The site on this mRNA interferase is largely hydrophobic, a surface of leucine, methionine and phenylalanine side chains interrupted by loop backbone and a few polar groups. The chemical problem for a 64-residue helical minibinder is to cover that uneven surface closely while compensating any polar atoms it takes out of water.

The target sequence is: MRIVHGDVWLTDFGQPLGREQGGLRPIVILSGPALNDVPAGLVLAAPVTTTDRGWPSHVEIGPEAGLDKPSWAMVEQFRSLSVRRLRHRIGSVDEQALARMGGALRHLMRP

The starting binder is: MDAVESISKLALKEPDDPFILVQLFALAKQSEENYEEIKKLLREAKNKEVGKELLEAVENILAQ

Co-folded model of the target and the binder:
Amino acid sequence: MRIVHGDVWLTDFGQPLGREQGGLRPIVILSGPALNDVPAGLVLAAPVTTTDRGWPSHVEIGPEAGLDKPSWAMVEQFRSLSVRRLRHRIGSVDEQALARMGGALRHLMRP
Amino acid sequence: MDAVESISKLALKEPDDPFILVQLFALAKQSEENYEEIKKLLREAKNKEVGKELLEAVENILAQ
Repeated sequence: MRIVHGDVWLTDFGQPLGREQGGLRPIVILSGPALNDVPAGLVLAAPVTTTDRGWPSHVEIGPEAGLDKPSWAMVEQFRSLSVRRLRHRIGSVDEQALARMGGALRHLMRP
Repeated sequence: MDAVESISKLALKEPDDPFILVQLFALAKQSEENYEEIKKLLREAKNKEVGKELLEAVENILAQ
């Protein structure tokens, strides 16, 4: 299975206990080859929402990423995920969106 | 060689790359073994100032 930086994948989060239920949800792959291409079984990803909160760390993505609604990658909620949760690739974010995600991450880490 | 070593070396080479940094942070959060290996690699870095700054960043993220 090939997992690439900037990919958008539908991901199985299982059955949560909270308000949001299971099913497939989109995420953006933040990790690069040093993590994606080794047998660690993990990737780093940001979850995607259709709720526009206007936060600087929420980066808009859309049809180029395989999404049929305006959506936002919540980069501040980045997390490691098992590759076993990835179901299928639906697209990739464009380079402008990746650059904005990098900028949002840089701001969060106060470089 | 594992992901921890590769990501730590990349972070030392490109300490301003946010995508490398978040991978470093995620690995440090994943396990105490990863965190201890990251600390060792950053303390042994040739560029001591970069190693120190990265270690402080990792420790700050883990304290949250």

All the structures and effects described here are model predictions, untested by experiment. At the outset, the binder lays its second helix across the site, with help from the first helix and the loop between them. Each mutant is made from the best design so far, the parent sequence, and compared with it.

The first mutant has alanine in place of Val22, a second-helix residue that sits against target Leu44, Phe78, Leu105 and Met109. Against the parent sequence, predicted binding is stronger, and the edit is kept. Ala22 retains these partners except for Leu44, which binder Gln23 picks up. The smaller side chain probably lets the helix settle more comfortably.

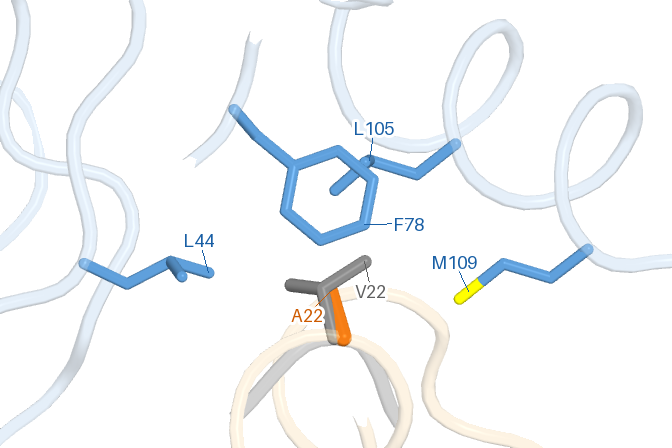
Alanine in place of Val22, with the old side chain gray, the new one orange, and target Leu44, Phe78, Leu105 and Met109 blue. Here and below, any dashes link polar atoms that lie close in one sampled model; the text goes by what most predictions agree on, which may be fewer bonds.

Next come leucine in place of Ile7, which meets target Ala34 and Leu35 from the first helix, and glutamine in place of Leu21, which meets target Met109 from the second. With both edits, the binder is expected to bind much less tightly. No reliable binding geometry emerges. Altered branching at 7 or a polar amide beside methionine could be responsible, but the pair does not separate them.

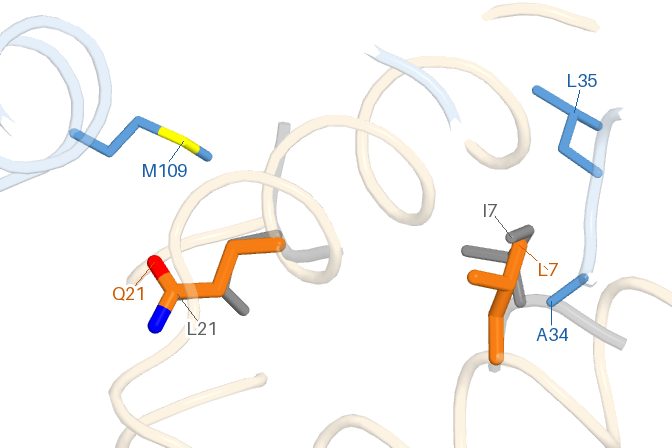
Leucine in place of Ile7 and glutamine in place of Leu21, with target Ala34, Leu35 and Met109.

Lysine in place of Leu27 changes a second-helix residue that only grazes target Leu42. Following this edit, the modelled complex shows severely impaired binding, and the binder's placement becomes uncertain. So light a contact hardly explains the loss, though the leucine may support the binder's own fold or lie where a charge is poorly solvated.

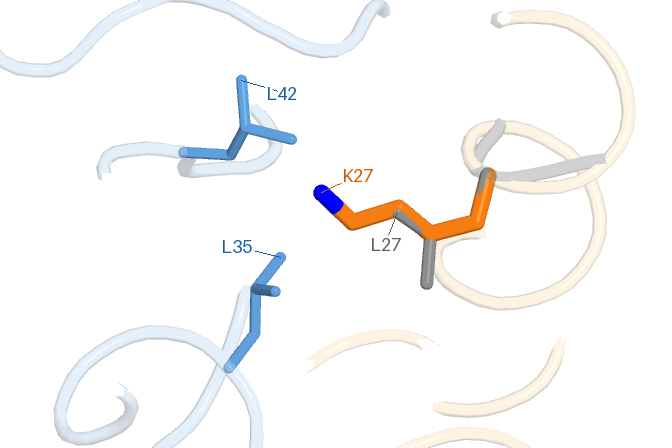
Lysine in place of Leu27, overlaid on the parent pose beside target Leu35 and Leu42.

Isoleucine in place of Phe25 exchanges a second-helix ring that rests on target Met109 for a branched aliphatic group. Predicted binding is far stronger than for the parent sequence, and the edit is carried forward. Ile25 meets target Phe78, and the binder shifts. Its Ala3, Pro18 and Ile20 gain target Ala40, Met109 and Leu35, respectively, while its Ile7 leaves target Ala34 and its Pro18 leaves target Gly102 and Leu105. Removing the ring seems to permit a better overall seating.

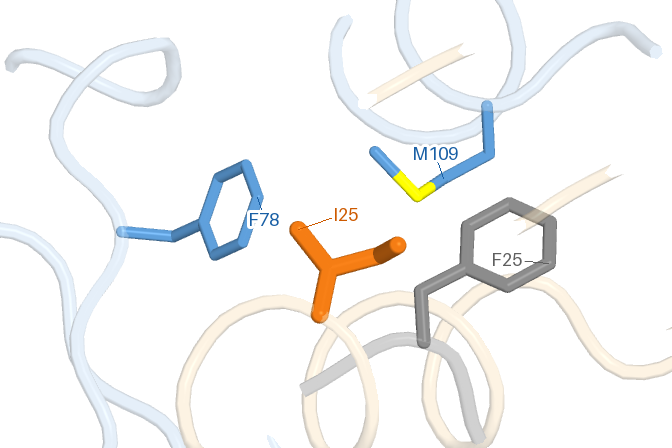
Isoleucine in place of Phe25, with target Phe78 and Met109.

Valine in place of Ile7 shortens a side chain that now just brushes target Leu35 and Val38. This mutant is expected to bind much less tightly. Val7 keeps only the light touch on Leu35, while binder Gln23 gains a hydrogen bond to the backbone of target Leu44. These small changes do not account for so large a penalty.

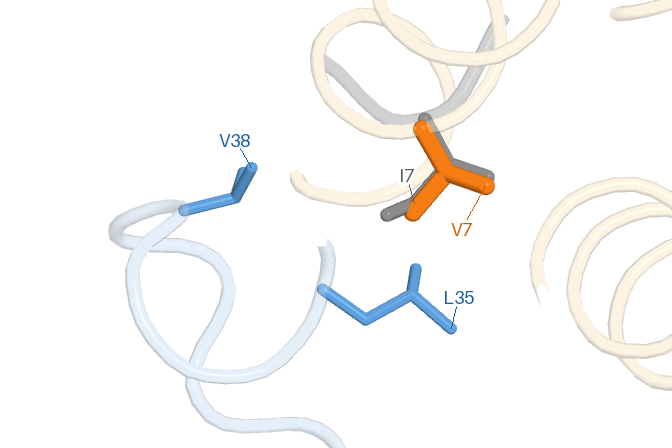
Valine in place of Ile7, with target Leu35 and Val38.

In the fourth helix, lysine in place of Ile61 alters another neighbor of target Met109. The computed complex shows greatly impaired binding, with no dependable pose. A likely cause is the cost of bringing a charged amine into a nonpolar environment.

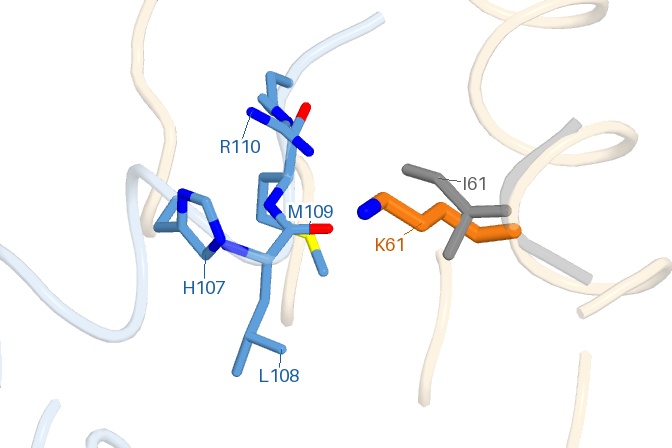
Lysine in place of Ile61, overlaid on the parent pose near target His107, Leu108, Met109 and Arg110.

Arginine in place of Gln23 replaces a residue that lies against target Leu35, Leu44 and Ser80 and hydrogen-bonds to that serine. Relative to the parent sequence, predicted binding is far weaker. The mutant cannot be placed with confidence, perhaps because the long, positively charged side chain does not fit the space the amide occupies.

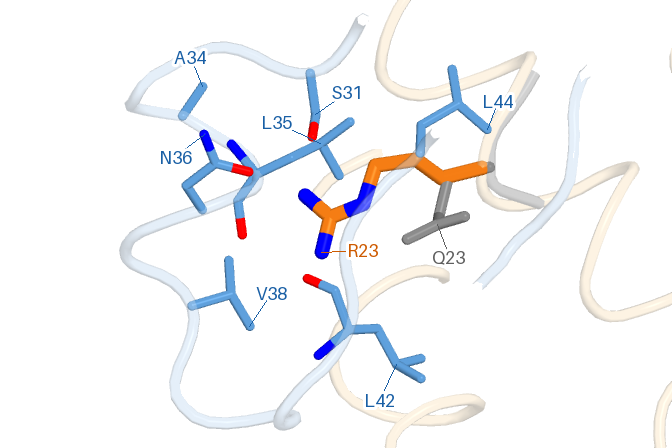
Arginine in place of Gln23, overlaid on the parent pose among target residues including Ser31, Leu35, Leu42 and Leu44.

Serine in place of Leu27 revisits a position that now contacts target Leu42 and Ser80. With serine, the binder is expected to bind much less tightly. Ser27 scarcely reaches Ser80, and contacts rearrange elsewhere: binder Gln23 loses that serine, for instance, while binder Phe19 gains target Met101. Together with the lysine result, this suggests that position 27 needs nonpolar bulk.

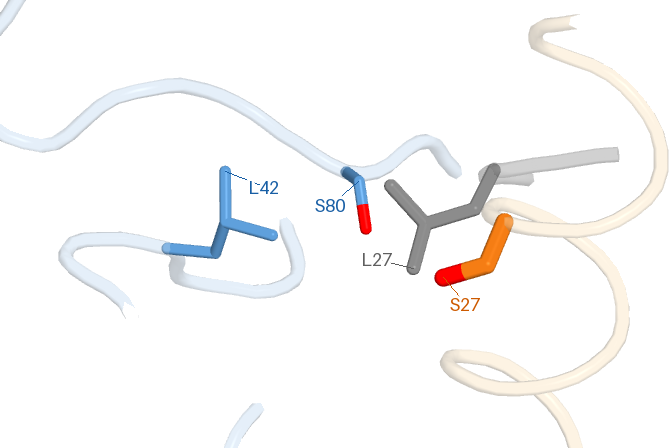
Serine in place of Leu27, with target Leu42 and Ser80.

Isoleucine in place of Phe19 removes a second-helix ring lodged among target His5, Leu30, Gly102 and Leu105. Following the edit, the modelled complex shows essentially unchanged binding, and the parent sequence keeps phenylalanine. Ile19 touches target Ser31 and Leu105, so a smaller hydrophobic group apparently serves despite its shorter reach.

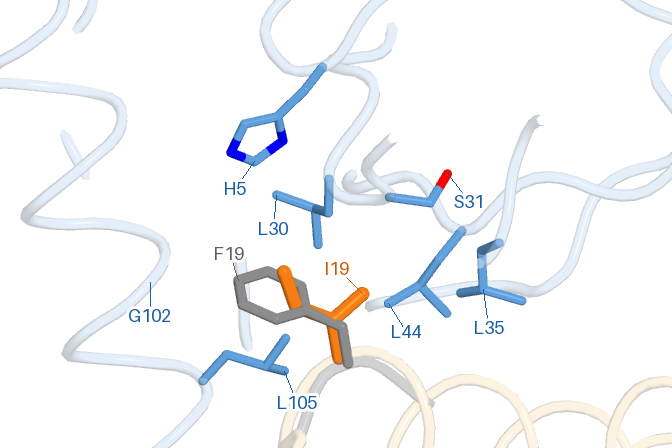
Isoleucine in place of Phe19, with target residues including His5, Leu30, Ser31, Gly102 and Leu105.

Leucine in place of the binder's Gln30, late in the second helix, replaces an amide that hydrogen-bonds to the backbone of target Ser80. Predicted binding is stronger than for the parent sequence, and the edit is kept. The new leucine lies against target Leu42, and the binder moves again. Its Ser6 hydrogen-bonds to the backbone of target Ala34 and its Ile7 settles onto target Ala34 and Leu35, while the contacts that its Ala3, Pro18 and Ile20 gained in the earlier shift are lost. Nonpolar packing and reseating together may outweigh the old hydrogen bond.

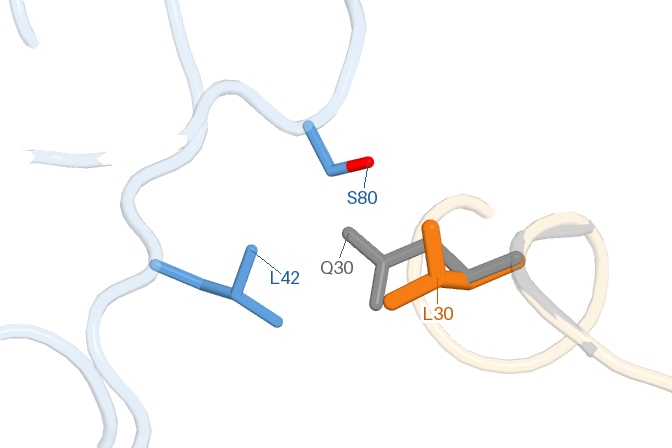
Leucine in place of Gln30, with the earlier binder overlaid on the mutant's pose beside target Leu42 and Ser80.

Glutamate in place of Ile7 changes the side chain now resting on target Ala34 and Leu35. The binder is expected to bind far less tightly. Glu7 still touches Ala34 and hydrogen-bonds to the backbone of Leu35, but no longer packs against that leucine. The bond probably cannot repay the lost packing and the partial dehydration of a carboxylate.

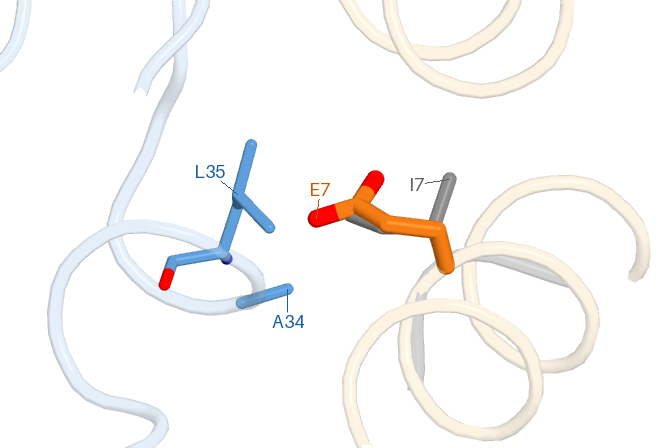
Glutamate in place of Ile7, with target Ala34 and Leu35.

The next mutant combines alanine in place of Lys9, in the first helix, with arginine in place of Ala57, in the fourth. Neither original residue touches the target consistently. The computed complex shows about the same binding, and neither edit is retained. Ala9 stays clear and Arg57 merely skims target Met109, as one might expect of peripheral positions.

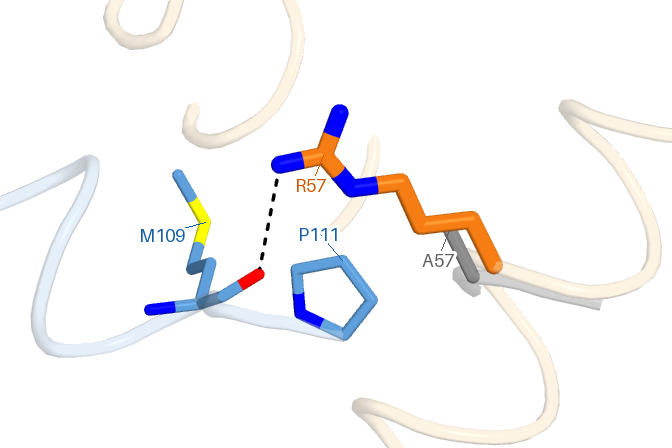
Arginine in place of Ala57, with target Met109 and Pro111.

Methionine in place of Leu21 alters a contact with target Met109 and Arg110. Against the parent sequence, predicted binding is equivalent, so leucine stays. Met21 holds on to Met109 but not Arg110, suggesting that nonpolar cover for the target methionine is enough here.

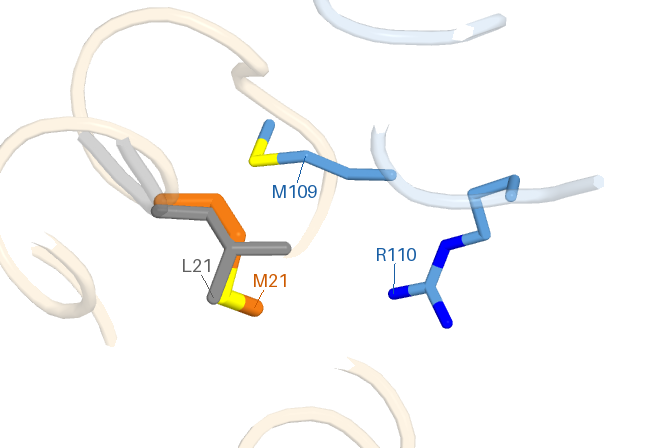
Methionine in place of Leu21, with target Met109 and Arg110.

Glutamate in place of Gln23 changes charge while preserving shape. The glutamine now nestles against target Ser31, Leu35 and Leu44 and hydrogen-bonds to the backbone of target Gly32. With glutamate, the binder is expected to bind about as tightly, and the edit is not adopted. Glu23 keeps the same partners; elsewhere, binder Ile25 regains target Phe78 and binder Ser6 loses its hydrogen bond. Set beside arginine, this suggests that size and hydrogen bonding matter more than neutrality.

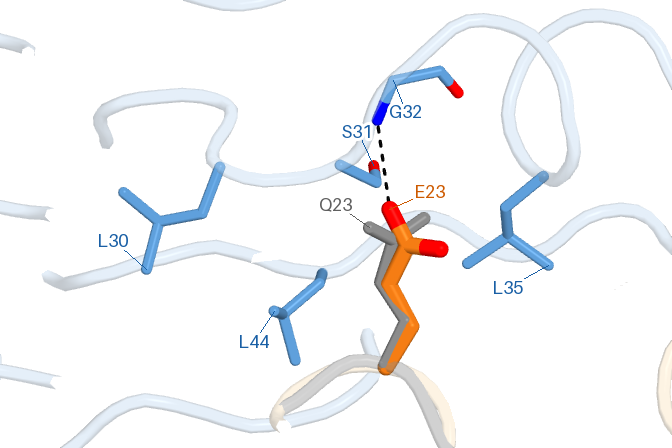
Glutamate in place of Gln23, with target Leu30, Ser31, Gly32, Leu35 and Leu44.

Another mutant pairs leucine in place of that same Gln23 with isoleucine in place of Pro18, which lies against target Gly102, Leu105 and Arg106. Following these edits, the complex is predicted to show severely impaired binding, and no trustworthy pose is found. Leucine cannot make a side-chain hydrogen bond, and isoleucine may disturb the compact start of the second helix. Either or both could be at fault.

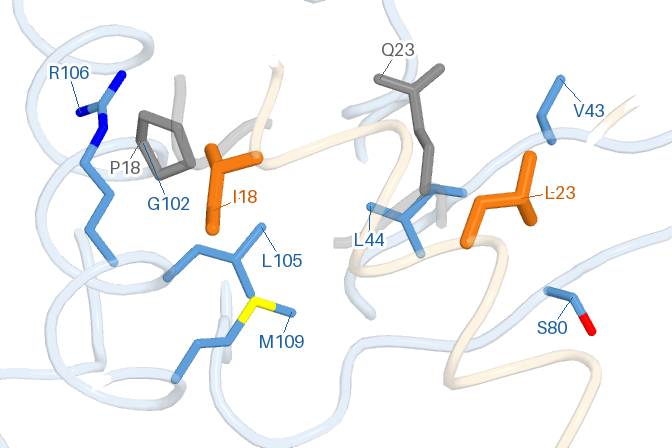
Leucine in place of Gln23 and isoleucine in place of Pro18, with target residues including Leu44, Ser80, Gly102, Leu105 and Arg106.

Glutamine in place of Asp16 neutralizes a loop residue that now has only glancing contact with target Arg106. Predicted binding is equivalent to that of the parent sequence, which is retained. Gln16 touches the arginine just as lightly, so the negative charge seems to contribute little.

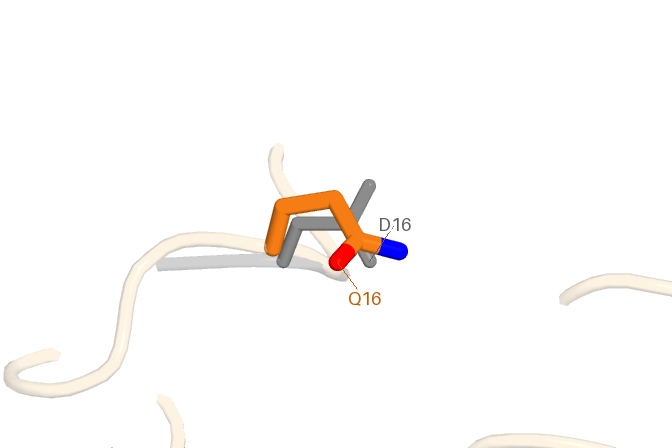
Glutamine in place of Asp16, with no target residue near enough to be drawn.

Valine in place of Ile61 trims the fourth helix's contact with target Met109. The binder is expected to bind about as tightly, and isoleucine remains. Val61 still reaches the methionine and, unlike lysine, keeps the contact nonpolar, which is probably why it is tolerated.

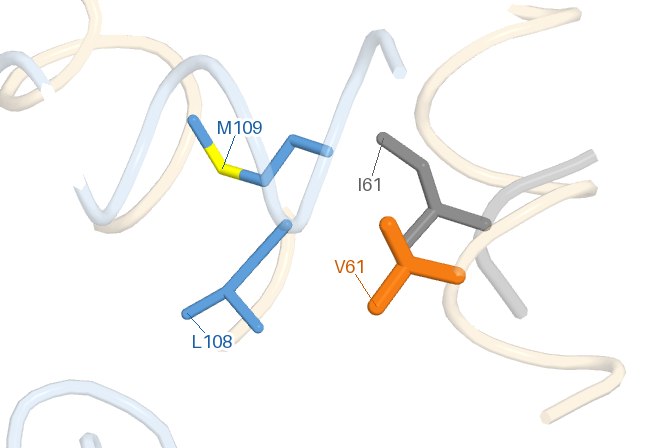
Valine in place of Ile61, with target Leu108 and Met109.

Valine in place of Ile7 is then combined with phenylalanine in place of Ile61. The former isoleucine touches target Ala34 and Leu35, the latter target Met109. Following these edits, the modelled complex shows improved binding, and both are kept. Val7 preserves its partners, while Phe61 spans target Phe78, Leu108 and Met109. Binder Leu10 also gains target Ala34, and binder Ile25 gains target Phe78. The ring's wider reach is an attractive explanation, since valine alone fared badly earlier, but that was in a different parent sequence and pose, so neither edit can take sole credit.

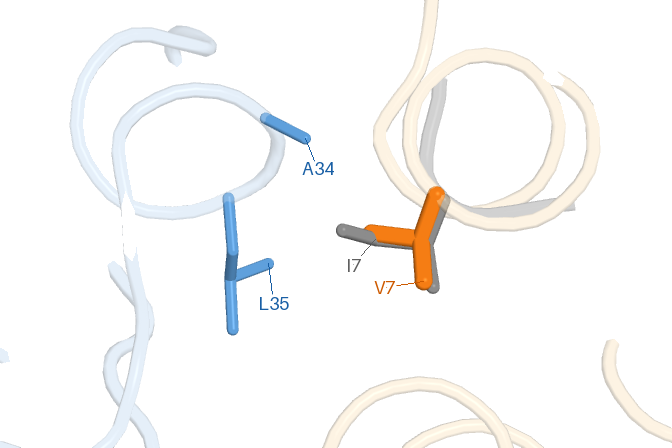
Valine in place of Ile7, with target Ala34 and Leu35.

This last mutant is the best of the series: MDAVESVSKLALKEPDDPFILAQLIALAKLSEENYEEIKKLLREAKNKEVGKELLEAVENFLAQ

It differs from the start by Val7, Ala22, Ile25, Leu30 and Phe61. Its predicted binding is far stronger than the starting binder's, and its interface is modelled with confidence.

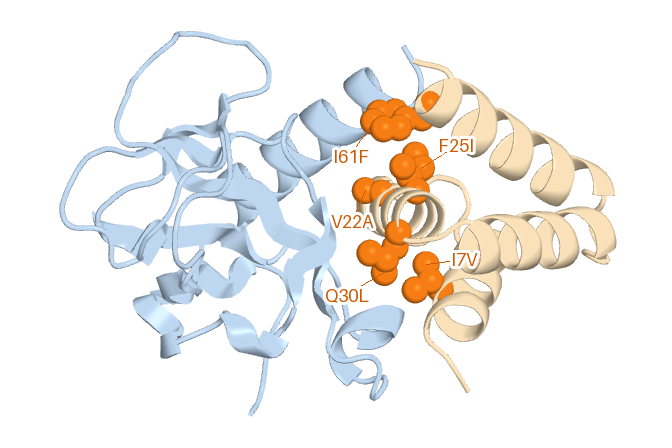
The whole final complex, with the target pale blue, the binder pale orange and the side chains that differ from the start shown as orange spheres.

For this target, the predictions favor a closely fitted, mostly nonpolar second helix. Binder Pro18 and Phe19 cover the region around target Gly102 and Leu105, with isoleucine an acceptable alternative at 19. Over target Phe78 and Met109, the binder does better with alanine than valine at 22 and with isoleucine than phenylalanine at 25, while leucine or methionine serves at 21. Position 23 supplies a polar contact to the target backbone, for which glutamine or glutamate suits.

Around that helix, the predictions favor hydrophobic support: leucine at binder positions 27 and 30, although neither is a steady contact in the final complex, and a nonpolar residue at 61 facing target Met109. Against target Ala34 and Leu35, position 7 takes isoleucine, or valine in the final combination with Phe61. They disfavor glutamate at 7, arginine at 23, lysine or serine at 27 and lysine at 61, as well as the pairings of Leu7 with Gln21 and Ile18 with Leu23. Because a single edit can reseat the whole binder, each preference is best judged in the pose at hand.